User: The target is an HTH arsR-type domain-containing protein: MYYNQRGDEMSVEHGSDECKQLIRDNVDIDFFRTVFDPVRSELIVFLASNGEMTVGDIADNYPQNRSVISRHLDIMFRYNIVQRRKEGREVYYQINRDLIVSKFQQTSENMTALMNLK

The starting nanobody is: EVQLVESGGGLVQPGGSLRLSCAASGFTFSRYNMSWVRQAPGKGLEWIGTISMNGSTYYNPSLKSLVTISRDNSKNTLYLQMNSLRAEDTATYYCAASRLLLRGRSIRLFDYWGQGTTVTVSS

Backbone model:
């Protein structure tokens, strides 16, 4: 048996709740909310431009105090936007380029597929 | 050319266990959600469950206690473990791949299907 077609099995009569669930299942809204925060978006640009850096070296470039910057970096680490490496007493962060690119690409493809279900 | 090849089917006694495999090729396995679907003789398709590209599992509630789905991205292989098998579990078992995480909502929209492997549960 072989299926590769879009159908009307997503009923328009039930479509609002099922469509919301399909979007939630196929678009990682929390990842994008995390990336597009004003402070975190600037940190992402900075790290993409400068490579791997310690928390202290990163924080020296921002008016926020070190604990605020460290919290943002930790949030980004939890969402895999950055990678974290400990060496001795130092904690290093660098951008997770492959994950970020793949998340945008996957979302674009999924949104296109979702729009074509109708 | 995309291929999904199920294996591990056969004859099993009631109460027994069986592990099915699905070998995938021709697409980036780690980027797809993978599902198992079965069709008993003379019956329609029944969704068993789905494992997302990220490893999350979703099961047909009527089968949840009997099955476990897993995947090994390094081997491009999907697995179905079935326990406490009954005569009504006799069916052809298919693996399927989908770009979208559909679970059981629209199995006709799965992108790729295997040819199936037959499981017979009989004394």
């Amino acid at each position: 048996m072989y299926y590769n077609q879009r159908g009307d099995e997503m009923s328009v009569e039930h479509g609002s709740d099922e469509c919301k669930q399909l979007i939630r299942d196929n678009v990682d809204i929390d990842f994008f909310r995390t990336v597009f925060d004003p402070v975190r978006s600037e940190l992402i640009v900075f790290l993409a431009s400068n490579g791997e850096m310690t928390v202290g070296d990163i924080a020296d470039n921002y008016p926020q105090n070190r604990s605020v910057i460290s919290r943002h970096l930790d949030i980004m680490f939890r969402y895999n936007i950055v990678q974290r490496r400990k060496e001795g007493r130092e904690v290093y962060y660098q951008i997770n380029r492959d994950l970020i690119v793949s998340k945008f690409q996957q979302t674009s493809e999924n949104m296109t597929a979702l729009m074509n279900l109708k | 050319e995309v291929q999904l090849v199920e294996s591990g089917g056969g004859l099993v006694q009631p109460g027994g266990s069986l592990r099915l495999s699905c070998a995938a090729s021709g697409f980036t396995f780690s980027r797809y959600n993978m599902s198992w679907v079965r069709q008993a003789p003379g019956k329609g398709l029944e969704w068993i469950g789905t494992i997302s590209m990220n490893g999350s599992t979703y099961y047909n509630p009527s089968l949840k206690s009997l099955v476990t789905i897993s995947r090994d991205n390094s081997k491009n292989t999907l697995y179905l473990q079935m326990n406490s098998l009954r005569a009504e579990d006799t069916a052809t078992y298919y693996c399927a791949a989908s770009r979208l995480l559909l679970r059981g909502r629209s199995i006709r929209l799965f992108d790729y299907w295997g040819q199936g492997t037959t499981v017979t549960v009989s004394s």

Where do they meet?

Expert: Mostly at the binder's CDR3, numbered here sequentially rather than by an antibody scheme. Binder L100 nestles among target N26, N110, A113, L114 and L117, while binder R99 and R103 form salt bridges with target E109 and D25, respectively. All structures and mutation effects here are computed, not measured.

User: The first step is R to G at position 105, where the CDR3 arginine grazes target E18. By your best estimate, does this strengthen, weaken or preserve binding?

Expert: Weakens it, by this prediction, and no reliable pose emerges. Glycine may make the loop too flexible. The start remains the reference, meaning the best design so far, on which each step builds.

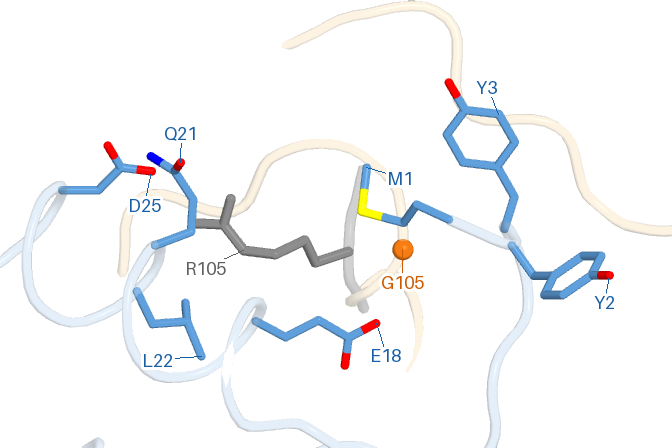
R to G at position 105 near target E18 and L22, with the old side chain gray, the new orange and target residues blue. Only one of the repeated predictions is pictured each time, with dashes for its possible hydrogen bonds; the text follows the consensus of the predictions, so the two can differ.

User: CDR3's S106 has no stable contact. Does S to L at position 106 outperform the reference?

Expert: Yes, it is predicted to, and it becomes the reference. The pose shifts and leucine brushes target E18 and L22, perhaps covering some nonpolar surface that serine cannot.

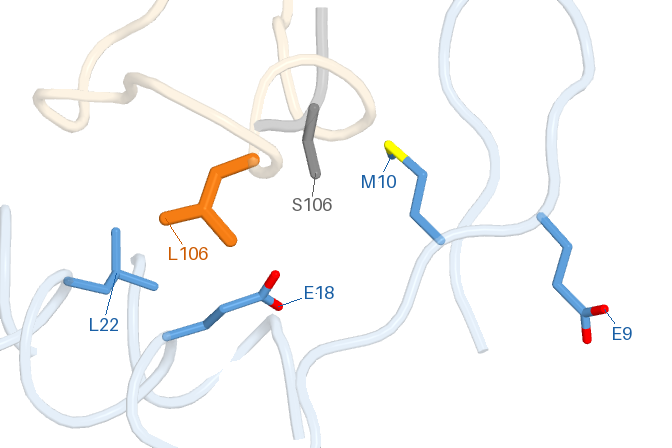
S to L at position 106, with target E18 and L22.

User: In CDR3, L102 grazes target L22, and R103 lies against target D25 in a salt bridge. Weaker or stronger: L to G at position 102 with R to K at position 103?

Expert: Weaker, as modelled, so both are dropped. The pose moves, though both positions keep their contacts. Since lysine retains the charge, a loop loosened by glycine is the likelier cause.

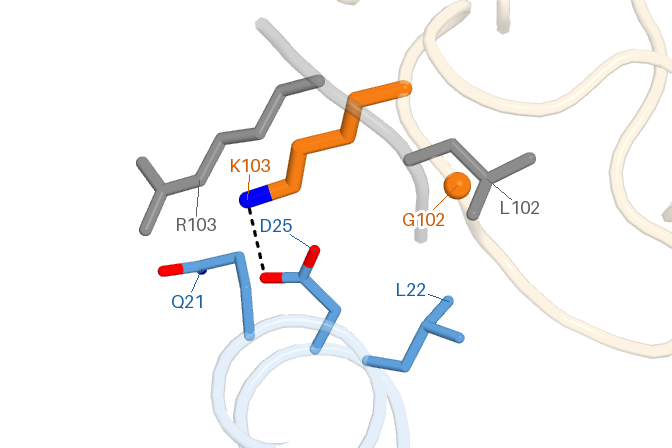
L to G at position 102 and R to K at position 103, with target L22 and D25.

User: M53 in CDR2 rests on target Q106. How's binding affected by M to W at position 53?

Expert: Negatively, in the prediction, so methionine stays. Tryptophan still meets target Q106, but the binder repositions, possibly to accommodate the rigid, bulky ring.

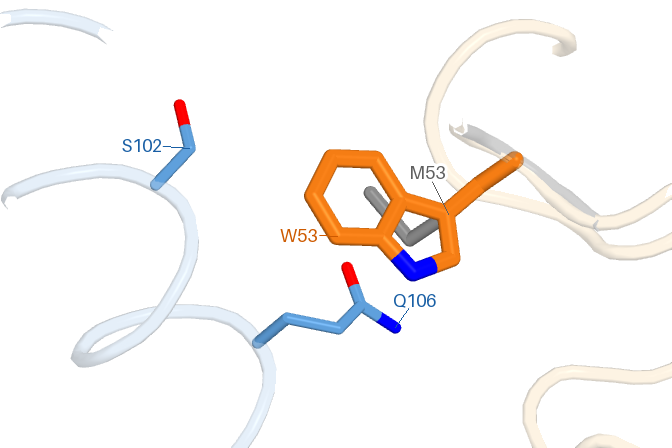
M to W at position 53 near target S102 and Q106, with the old binder laid onto the new pose.

User: Next come R to H at position 103, the partner of target D25, and D to L at position 111, a CDR3 site without lasting contact. Would you expect stronger, weaker or preserved binding?

Expert: Roughly preserved, by this prediction, so the reference stands. Histidine only skims target D25, while leucine lies on target M10 and forms a backbone-to-backbone hydrogen bond with target Q5. These gains may offset the lost salt bridge.

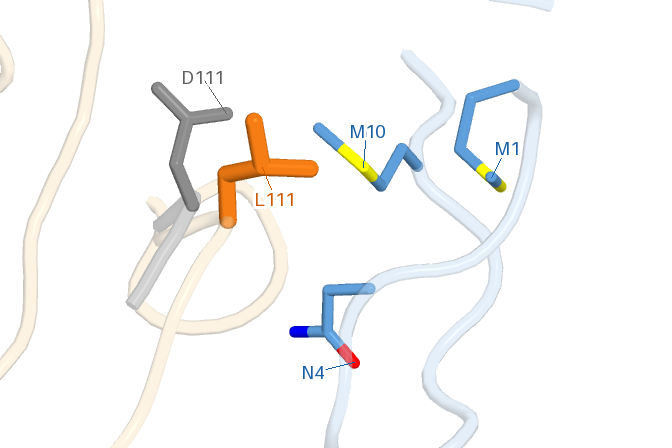
D to L at position 111, with target N4 and M10.

User: CDR1's R31 bridges to target E109. CDR3's L101 touches target D25 and has a backbone hydrogen bond with target N26. Does R to Y at position 31 plus L to K at position 101 beat the reference?

Expert: No, it is predicted to underperform, and neither is kept. In a shifted pose, lysine retains leucine's contacts but tyrosine finds no steady partner. Losing the charge pair is a plausible cause.

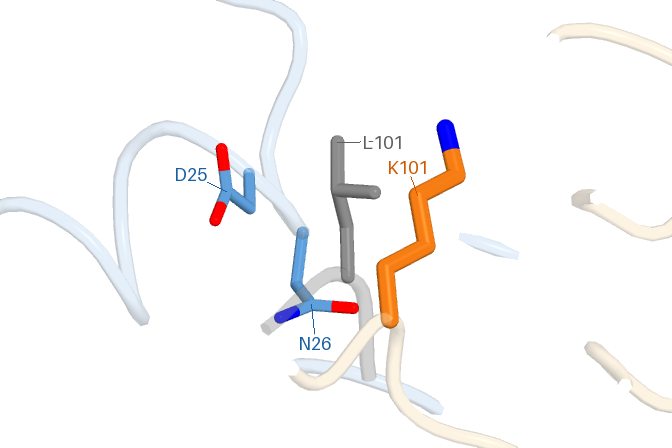
L to K at position 101, with target D25 and N26.

User: Binder R99 and R103 pair with target E109 and D25. Weaker or stronger: R to Y at position 99 with R to K at position 103?

Expert: Stronger, as computed, and both enter the reference. Tyrosine lies against target E109 and A113, and lysine keeps its salt bridge. The pose adjusts, adding hydrogen bonds from binder R31 to target N110 and binder N54 to target Q106. The ring may seat well on this helix, though its effect isn't isolated.

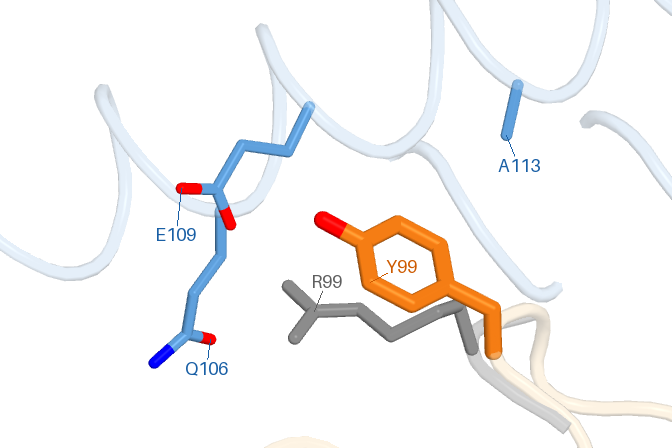
R to Y at position 99, with target E109 and A113.

User: Binder Y99 now covers target E109 and A113, and binder D111 grazes target Q5. How's binding affected by Y to R at position 99 with D to E at position 111?

Expert: Negatively, by prediction, so the reference holds. Arginine just reaches target N110, glutamate has no stable contact, and both recently gained hydrogen bonds vanish. This fits tyrosine helping to position the binder.

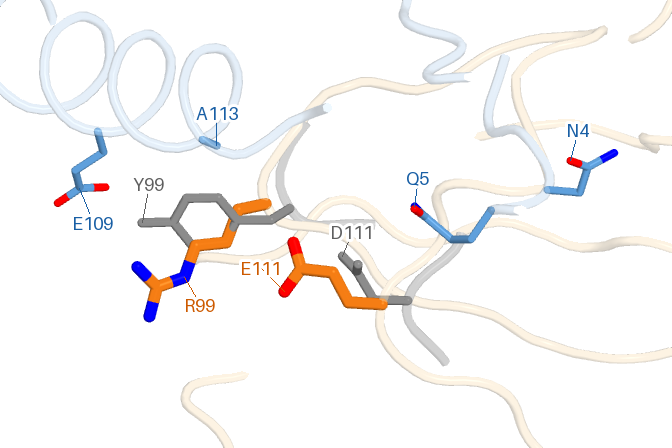
Y to R at position 99 and D to E at position 111, with target Q5, E109 and A113.

User: Take D to E at position 111 with L to I at position 102, where the old residues lightly touch target Q5 and L22, respectively. Is binding likely strengthened, weakened or preserved?

Expert: Strengthened, by this prediction, and both carry forward. Isoleucine still only brushes target L22, but glutamate now bonds backbone to backbone with target Q5 and rests on target M10. Binder R108 and L109 also gain contacts along that target loop. Branched isoleucine might shape CDR3 favorably, but neither mutation can take sole credit.

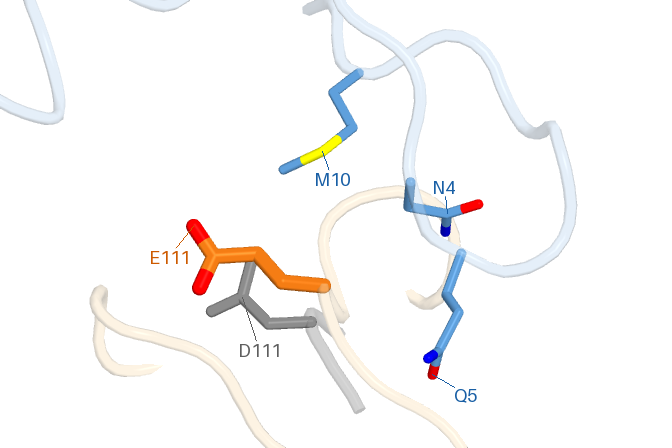
D to E at position 111, with target N4, Q5 and M10.

User: Binder L101 has its backbone bond to target N26, and binder E111 meets target Q5 and M10. Does L to P at position 101 with E to D at position 111 outperform the reference?

Expert: No, it is predicted to do far worse and is discarded. No dependable pose emerges. Proline lacks an amide hydrogen and restricts the backbone, so it may disrupt the bond to target N26.

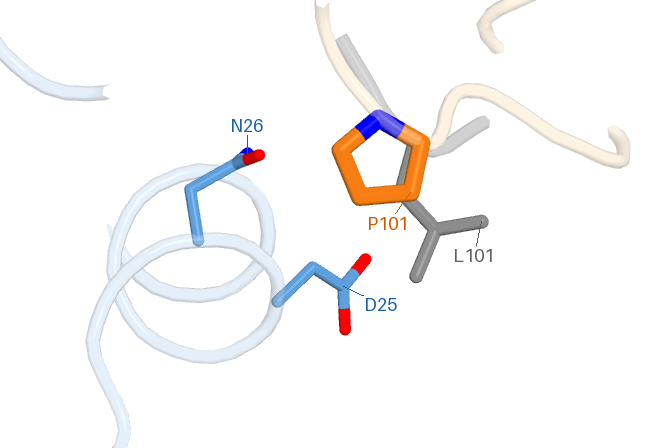
L to P at position 101, with target D25 and N26.

User: Binder R31 engages target E109 and N110, and binder L100 fills the patch around target A113 and L114. Weaker or stronger: R to K at position 31 with L to T at position 100?

Expert: Far weaker, as modelled, with no trustworthy pose, so neither stays. Small, polar threonine probably fills that patch poorly, although lysine may contribute.

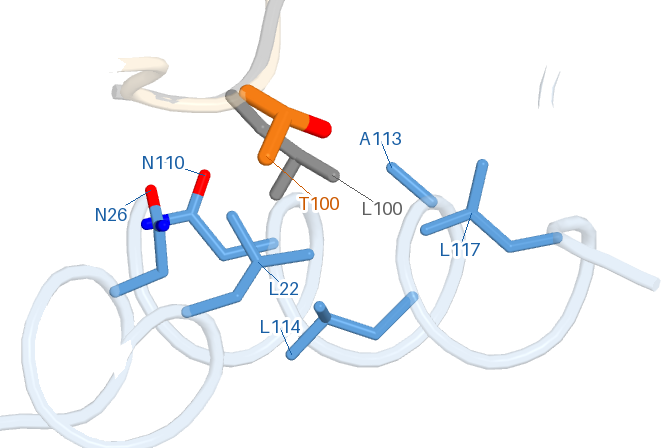
L to T at position 100, laid onto the earlier pose, with target N26, A113, L114 and L117.

User: How's binding affected by L to P at position 101 alone, at the backbone link to target N26?

Expert: Very negatively, in the prediction, again without a reliable pose. Proline alone suffices for a large loss, probably by distorting the backbone. Leucine stays.

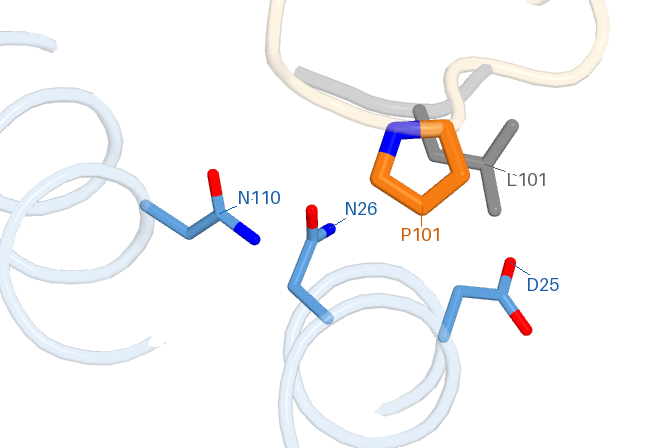
L to P at position 101, with target D25, N26 and N110.

User: CDR2's N54 hydrogen-bonds to target Q106. CDR3's R108 contacts target N4, D8 and S11 and bridges to target E18. What's your estimate for N to S at position 54 with R to Q at position 108: strengthened, weakened or preserved?

Expert: About preserved, as computed, leaving the reference unchanged. Serine loses its partner, while glutamine keeps the hydrogen bonds to target N4 and S11, and binder L106 gains target V12. The lost contacts seem dispensable or compensated.

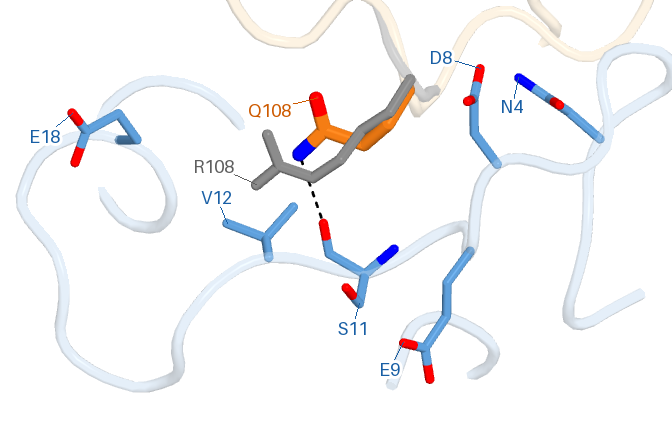
R to Q at position 108, with target N4, D8, S11 and E18.

User: Binder Y99 and L100 both lie against the target helix around A113. Does Y to N at position 99 with L to Q at position 100 outperform the reference?

Expert: No, its predicted binding is far poorer, and it is set aside. The pose is uncertain. Burying polar amides in place of these larger or greasier side chains is probably costly.

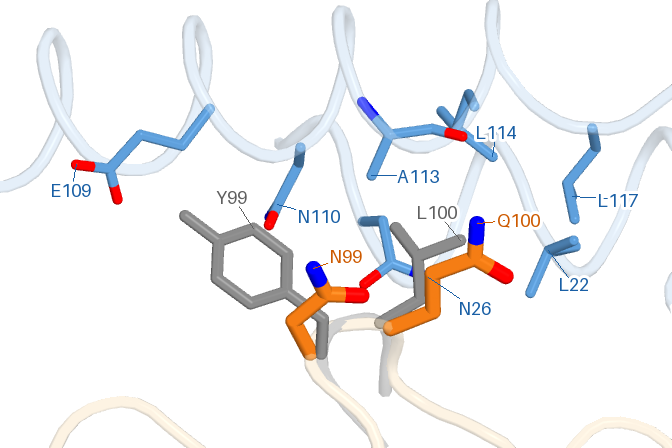
Y to N at position 99 and L to Q at position 100, laid onto the earlier pose, with target E109, A113 and L114.

User: Binder Y99 touches target E109 and A113, and binder E111 touches target Q5 and M10. Weaker or stronger: Y to N at position 99 with E to I at position 111?

Expert: Neither, by prediction, so the reference remains. Asparagine skims target N110 and A113, and isoleucine keeps the backbone bond to target Q5. Several polar contacts elsewhere disappear, so the contacts don't fully explain the tie. It does point to glutamine at position 100 as the previous step's likelier problem.

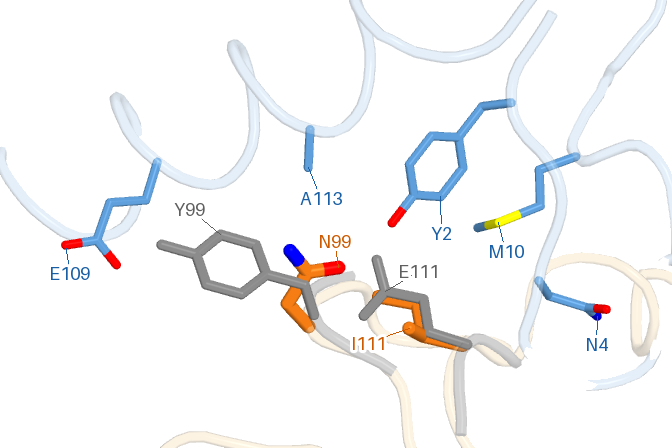
Y to N at position 99 and E to I at position 111, with target M10, E109 and A113.

User: Which design is best overall?

Expert: The one carrying Y99, I102, K103, L106 and E111: EVQLVESGGGLVQPGGSLRLSCAASGFTFSRYNMSWVRQAPGKGLEWIGTISMNGSTYYNPSLKSLVTISRDNSKNTLYLQMNSLRAEDTATYYCAASYLLIKGRLIRLFEYWGQGTTVTVSS

Its predicted binding is far better than the start's, with moderate confidence in the interface.

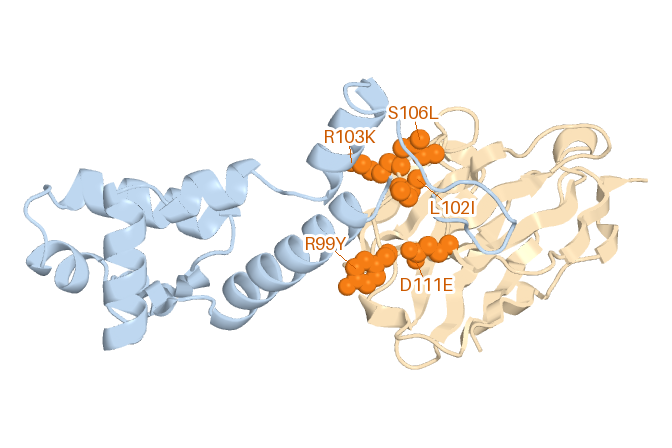
The final complex, with the target pale blue, the binder pale orange and side chains that differ from the start as orange spheres.

User: What does this target want from a binder?

Expert: The predictions favor leucine at binder position 100, among target N26, N110, A113, L114 and L117, and a backbone at 101 able to bond to target N26. Around them, they favor arginine at 31 facing target E109, a positive side chain at 103 facing target D25, and leucine over serine at 106.

Tyrosine at 99 and isoleucine at 102 belong to improved pairs, though tyrosine appears replaceable. At 111, the backbone bond to target Q5 seems to matter more than charge, since glutamate, leucine and isoleucine can all form it.

The predictions argue against glycine at 105, tryptophan at 53 and especially proline at 101. On the evidence of paired mutations, they also disfavor polar residues at 100, glycine at 102 and tyrosine at 31.